# A nanobody against bacterial PaaJ

A tryptophan on a helix near the N-terminus was the landmark of this site on phenylacetate-CoA oxygenase subunit PaaJ, a bacterial protein. All structures and effects on binding described here were computed from a model's assessment of the interface, and none was measured.

Target sequence: MQNGSVDQVWDILNQVPDPEIPVISIVELGVVRDVKFINDCCIISITPTYSGCPAIKTFEDDIKTSLIKNKITNFKINKVYAPAWTTDWMNKETKEKLKNYGISPPSKQVVCPQCNSKNTNMISEFGATACKSMHKCLDCLEPFEHFKCI

Starting nanobody: QVQLQESGGGLVQAGDSLRLSCAASGRISSNLYMGWFRQAPGKEREFVAGIRWYNGNTHYADFVKGRFTISRDNVKNTVYLQMNSLKPEDTAVYYCAAKESSLGYLDPEEYAYWGQGTQVTVSS

In silico complex, binder last:
Amino acid sequence: MQNGSVDQVWDILNQVPDPEIPVISIVELGVVRDVKFINDCCIISITPTYSGCPAIKTFEDDIKTSLIKNKITNFKINKVYAPAWTTDWMNKETKEKLKNYGISPPSKQVVCPQCNSKNTNMISEFGATACKSMHKCLDCLEPFEHFKCI
Amino acid sequence: QVQLQESGGGLVQAGDSLRLSCAASGRISSNLYMGWFRQAPGKEREFVAGIRWYNGNTHYADFVKGRFTISRDNVKNTVYLQMNSLKPEDTAVYYCAAKESSLGYLDPEEYAYWGQGTQVTVSS
């Protein structure tokens, strides 16, 4: 029988990367909403980043794998949908990680992550996922994805 | 068991800034969520801002958007509410509150621990 603490579980979850943007964790993204223990069962609440997000299954699978690797086997993963996830839940440090990875972080003004130019055009409303759009910097000519404000 | 003590309230003029502090003591876990509420005379307590202890994720009420900033100091176990561009409408008793979950953070009835409150008065 293995046990853990809330603190240990938060640390474990903070090592689980976002499957699309591996430089940030699911905790930094704001997907992990709650961690608690009820009768020695660890209850983890997560939220999708948008309706119908296919990554929610991957979040669940990655969480399960990480918990089991860390000897936490008595757990349940709940999905919560209210309040809806928002990019406002990412802090400044997390947004800097996005920029350094080459993704324009959520903001009202789209900024090129390579040269900080505001002179950009949208190429596509959708990038690799519905959460992102594709842009081109008109100053440095580099294409990039922008994480849309939600 | 978490105990909360607010400080930093006072009388200021419209347009001034004020920083409130909430010192937490007792058992502080990563799951702790700390929030500021305010209550003007004759009104219900309303959520102002909150912060998750583990990673500093923050939430703000719409009426304080861009004027107030919540932050924390893990070494001092203290949460701060920086209030800028204060208006007479911000006059209230400000309460620090805490709970062991960020779910339901808008609802004061979900918070288990409360400070005694600190008065903020903004004159015109």

Residues are numbered sequentially along each chain, without an antibody numbering scheme. Each variant was built on and compared with the incumbent, the best design up to that point. Substitutions always refer to the nanobody.

## The CDR loops around target W10, R33 and D34

For E100N, the model expected binding to fall. E100 in CDR3 had only grazed target D34, yet the variant could not be placed reliably on the target. So faint a contact did not explain the loss.

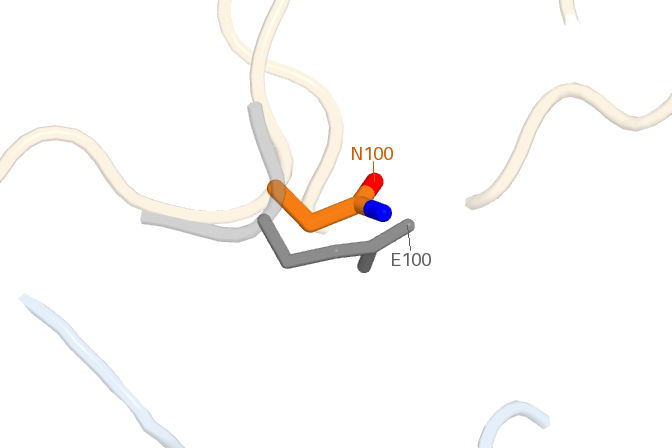
E100N, with no target residue near enough to draw; close-ups show old side chains in gray, new ones in orange and target residues in blue. In every panel, a dashed line is a polar contact in that particular model; the text follows the consensus of the predictions, so the two can differ.

N55S+S101V+Y105R was expected to weaken binding, and its pose was uncertain. N55 in CDR2 had hydrogen-bonded to the backbones of target V27 and N91. In CDR3, S101 had bonded to target D34, which a valine side chain cannot do, and Y105 had rested on target P83. No single substitution could be blamed.

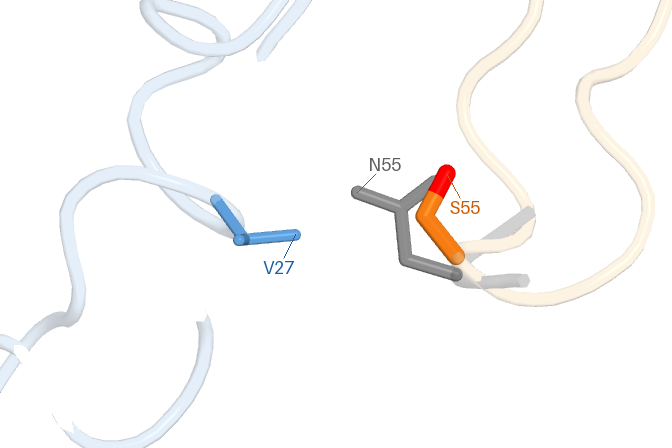
N55S laid onto the incumbent's pose, beside target V27.

The Y54S+E100N pair compromised predicted affinity, again without a dependable pose. Y54 in CDR2 had lain against target W10, D11, N14 and V27, bonding to D11 and the W10 backbone. Serine has far less reach, but E100N alone had already been unfavorable and may have accounted for the result.

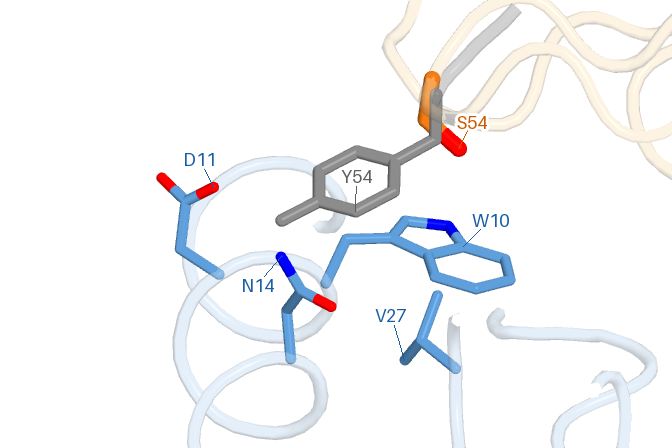
Y54S laid onto the incumbent's pose, with target W10, D11, N14 and V27.

The computed outcome of R52E+S101K+L103K was a less stable complex, with no clear docking. R52 in CDR2 had packed on target W10 and bonded to the backbone of target R33, close to that residue's like charge. Glutamate there and lysine near target D34 looked complementary on paper. However, L103 in CDR3 had covered target R33, D34 and V80, and burying a charge there may have been costly.

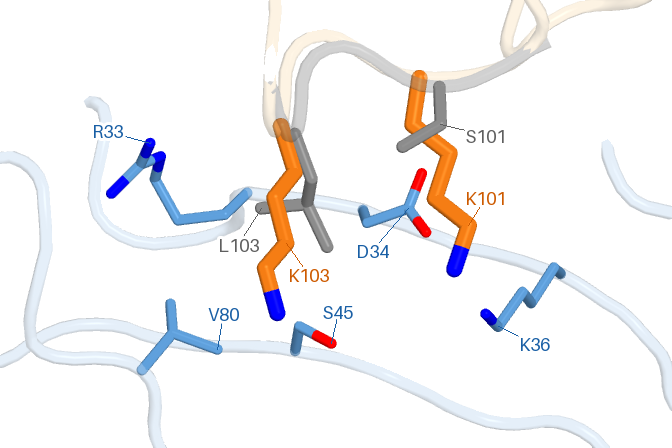
L103K and S101K laid onto the incumbent's pose, with target R33, D34, K36, S45 and V80.

For Y54K+L103K, the model expected binding to drop and found no convincing pose. Flexible, charged lysines replaced the ring beside target W10 and the leucine over target V80, plausibly a poor match for those nonpolar surfaces.

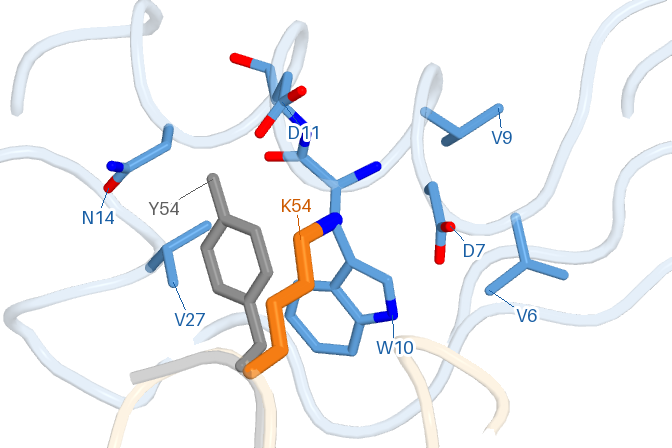
Y54K laid onto the incumbent's pose, with target residues including W10, D11, N14 and V27.

S29F+S102R+L103V was expected to reduce binding and left the pose unresolved. S29 in CDR1 had just brushed target D7, while S102 in CDR3 had bonded to the backbone of target R33. Arginine may have crowded or repelled R33, and valine offered less packing surface than leucine.

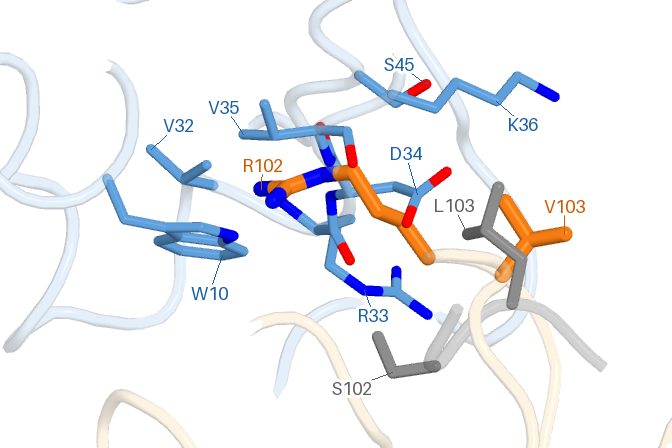
L103V and S102R laid onto the incumbent's pose, with target residues including W10, R33 and D34.

The S102D+L103Y substitutions lowered predicted affinity, with no trustworthy placement. Aspartate could in principle pair with target R33, but it also brought negative charge near target D34, and tyrosine may have been too large for the leucine's place. The starting design remained the incumbent.

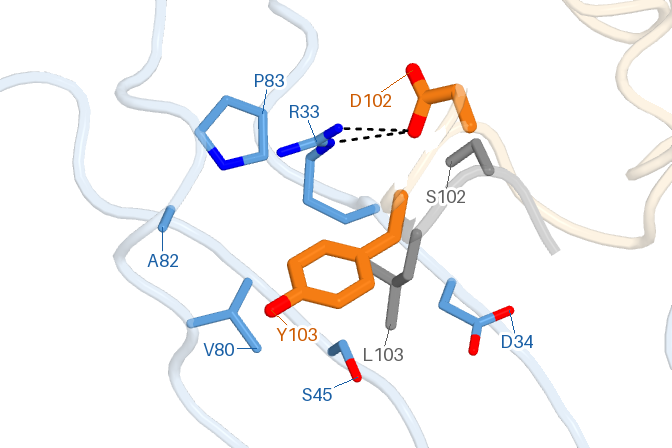
L103Y and S102D, with target residues including R33, D34, S45 and V80.

## CDR2 at target V27 and N91, and the neighboring CDR3

The modelled outcome of N55G was a far more stable complex, and it became the incumbent. Glycine gave up the contacts with target V27 but kept the backbone bond to target N91. Nanobody G56 now also bonded to N91, and N57 to the backbone of target E28. R52 switched from the backbone of target R33 to that of V32, while Y54 lost its bond to the W10 backbone. Removing the asparagine apparently let CDR2 reseat.

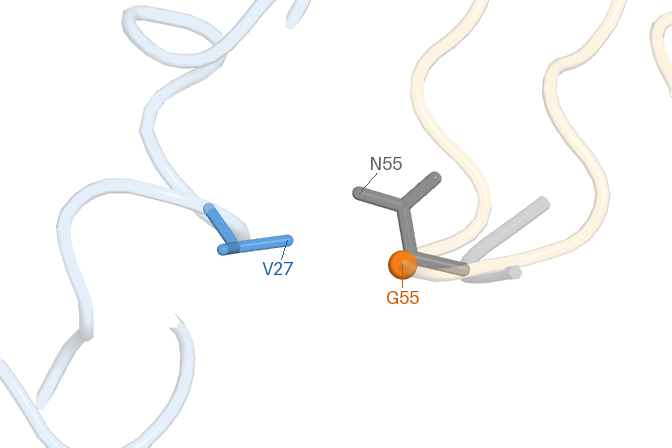
N55G beside target V27.

For R52M+S101G, the model expected binding to rise, and both substitutions were carried forward. Methionine lost the bond to target V32 but still packed on W10, without bringing a positive charge near target R33. Glycine gave up the serine's bond to target D34. Nanobody N31 in CDR1 now bonded to D34 and packed on W10. Either substitution could have contributed.

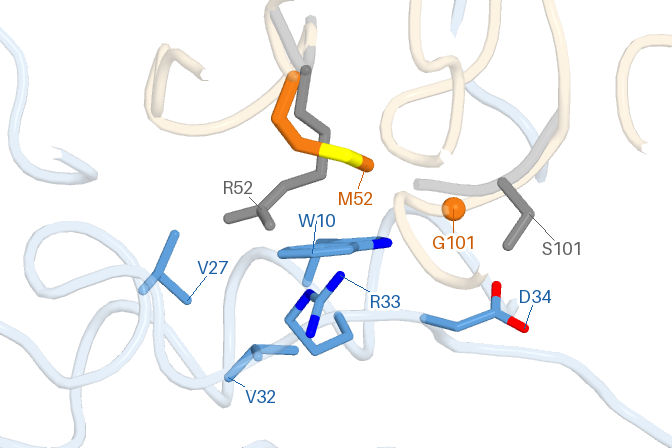
R52M and S101G, with target W10, V27, V32, R33 and D34.

Y54S+L103I was expected to leave binding about as it was, so the incumbent stayed. Serine retained only the contact with target W10, and isoleucine kept target R33 and V80 while losing D34 and S45. The tyrosine's broad footprint therefore seemed dispensable in this background.

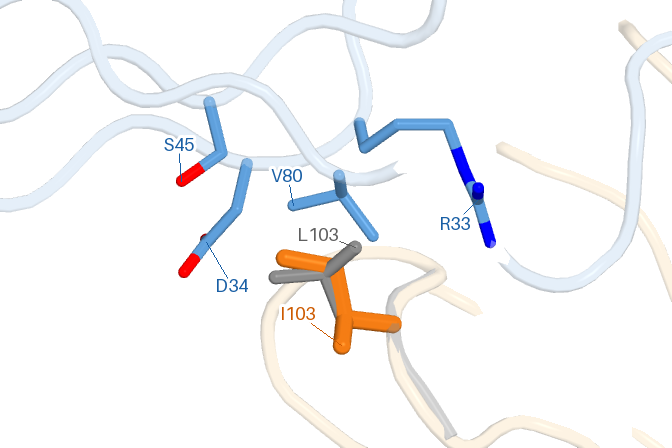
L103I, with target R33, D34, S45 and V80.

The Y33F+Y54S+G55V combination boosted predicted affinity and became the incumbent. Nanobody position 33 in CDR1 had no steady target contact before or after, and S54 again touched only target W10. V55 packed on target V27 and E28 while keeping the backbone bond to N91, and nanobody N57 gained a bond to the V27 backbone. Valine may have used room vacated by the tyrosine, though no variant isolated it.

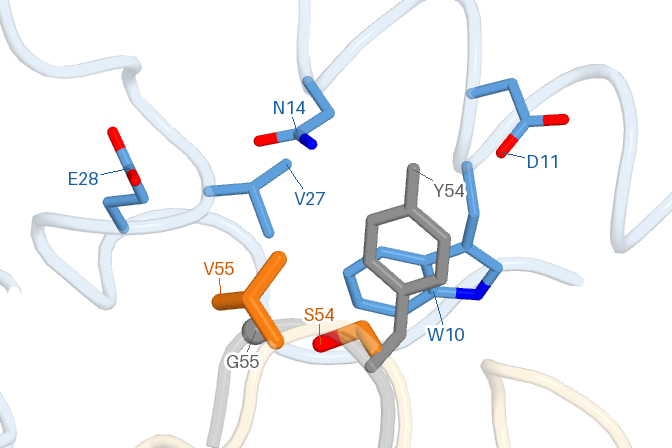
Y54S and G55V, with target W10, D11, N14, V27 and E28.

## Contacts with target D7, R33 and W89

The computed outcome of S30F+H59A was a much less stable complex. In CDR1, F30 kept the serine's contacts with target D7 and W10 and added packing on D7. In CDR2, H59 had packed on target W89, which alanine scarcely reached, although nanobody F33 and N57 moved against it. Nanobody N31 lost its bond to the target V35 backbone, and S102 lost a backbone bond to R33. The new packing apparently failed to offset these losses.

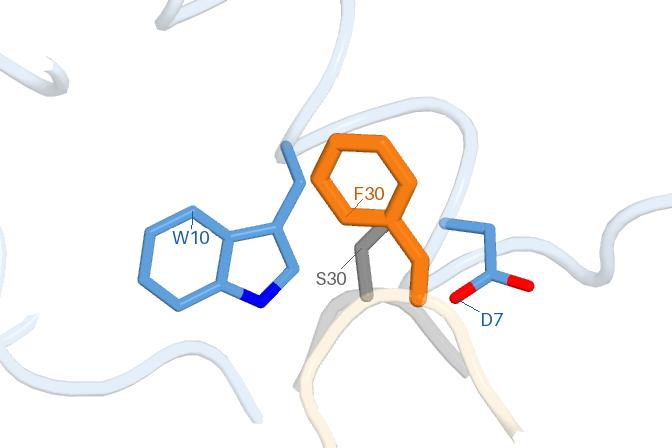
S30F, with target D7 and W10.

For G101S, the model expected binding to fall sharply. Restoring serine recovered the hydrogen bond to target D34, but nanobody S102 lost its main-chain bonds to target R33, and N31 no longer packed on W10. This lone substitution suggested that glycine let CDR3 lie against the target strand, and that this was worth more than the serine's bond.

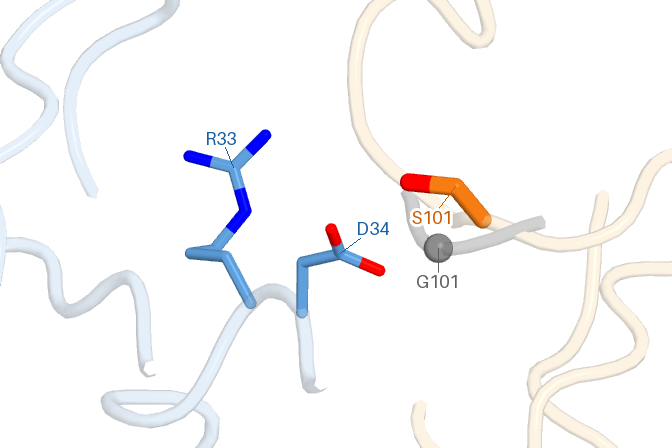
G101S, with target R33 and D34.

T58H+G101R was expected to weaken binding greatly and gave no reliable pose. T58 in CDR2 had paired backbone to backbone with target W89, which histidine could in principle also do. Arginine placed a long side chain where even serine had been unfavorable, making it the likelier cause.

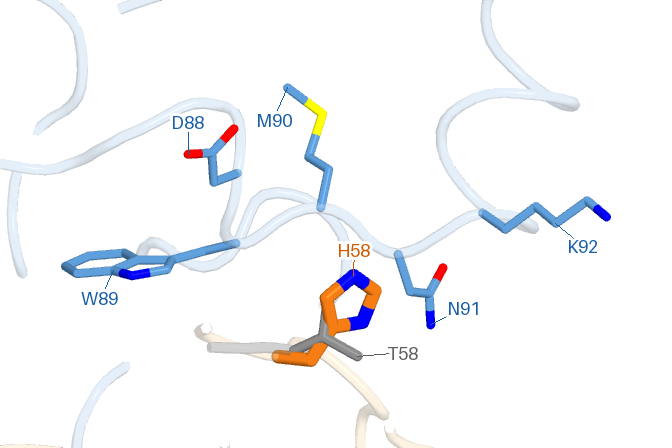
T58H laid onto the incumbent's pose, with target D88, W89, M90, N91 and K92.

The R27Y+N31D+N57K substitutions severely compromised predicted affinity, leaving the docking uncertain. R27 in CDR1 had packed on target N3. N31 had bonded to target W10, D34 and the V35 backbone, and N57 to the backbones of target V27, E28 and W89. Aspartate lacks the amide's hydrogen-bond donor and could repel D34, while lysine cannot reproduce its compact geometry. Their separate effects were unknown.

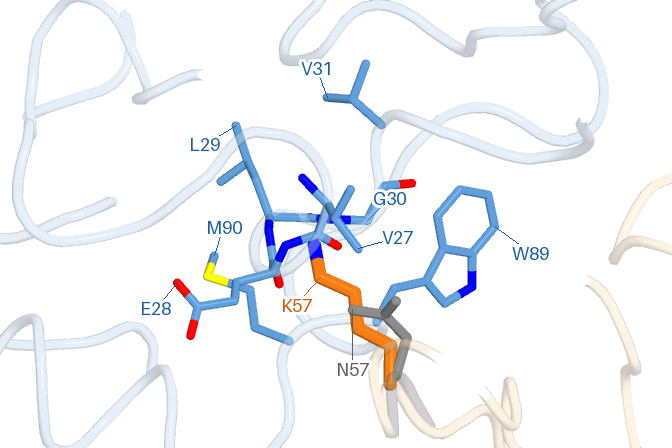
N57K laid onto the incumbent's pose, with target residues including V27, E28 and W89.

The modelled outcome of S102G was an essentially unchanged complex, and the serine was retained. Glycine lost the side-chain bonds to target R33 but kept the main-chain ones, while nanobody L103 gained contact with target S45 and Y105 with P83. The backbone appeared to do the main work at this position.

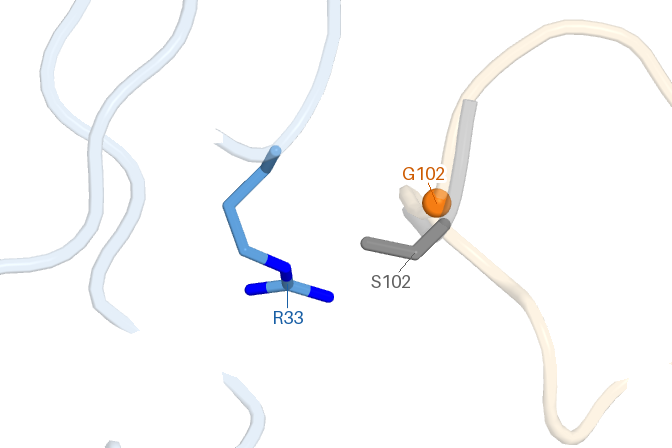
S102G beside target R33.

For R27Y+S102W, the model expected binding to fall steeply and could not settle on a pose. Tryptophan may have been too bulky to let the main chain approach target R33. However, R27Y also altered the residue packed on target N3, and it was never tested alone.

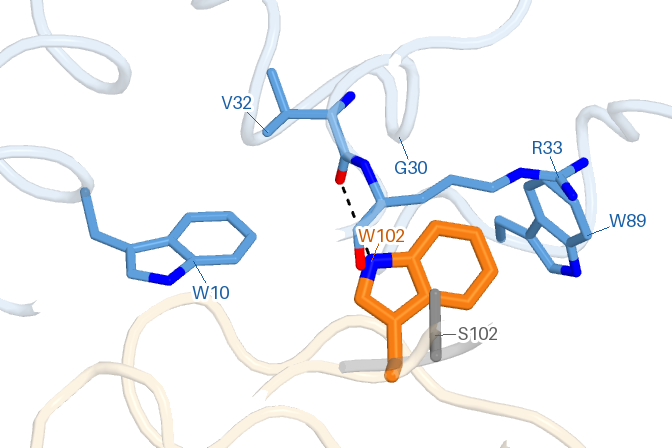
S102W, with target W10, G30, V32, R33 and W89.

## What the predictions favored at this site

The best design carried Y33F+R52M+Y54S+N55V+S101G. It had a confidently modelled interface and was predicted to bind far better than the start.

Final nanobody: QVQLQESGGGLVQAGDSLRLSCAASGRISSNLFMGWFRQAPGKEREFVAGIMWSVGNTHYADFVKGRFTISRDNVKNTVYLQMNSLKPEDTAVYYCAAKEGSLGYLDPEEYAYWGQGTQVTVSS

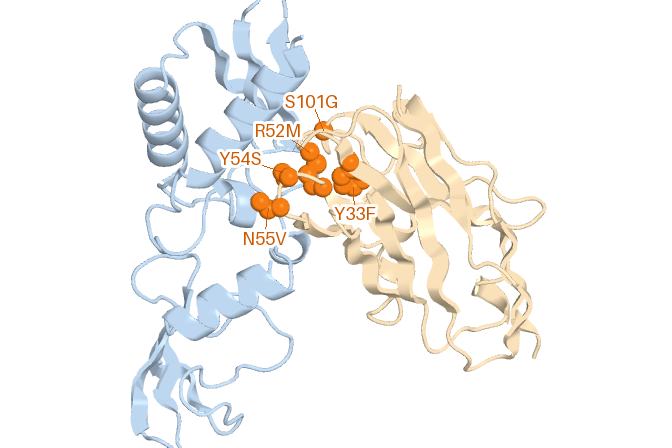
The whole final complex, with the target in pale blue, the nanobody in pale orange and side chains that differ from the start as orange spheres.

The predictions favored uncharged packing around target W10, supplied by nanobody S30, N31, M52 and S54, with the N31 amide also bonding to target D34 and V35. In CDR2, they favored glycine at 55, or valine alongside S54, over the original asparagine. Residues 55 to 58 bonded to target V27, E28, W89 and N91, while H59 covered W89. Along target R33, they favored glycine at 101, serine or glycine at 102, and leucine or isoleucine at 103 to reach V80.

The clearest things to avoid were a side chain at 101 in the final background and, in the starting one, E100N. Variants with bulk or charge at 102 or 103, or with the amides at 31 and 57 replaced, also fared poorly in the model, though each carried several substitutions. Overall, the predictions favored compact residues that let the loops form close backbone hydrogen bonds with the target.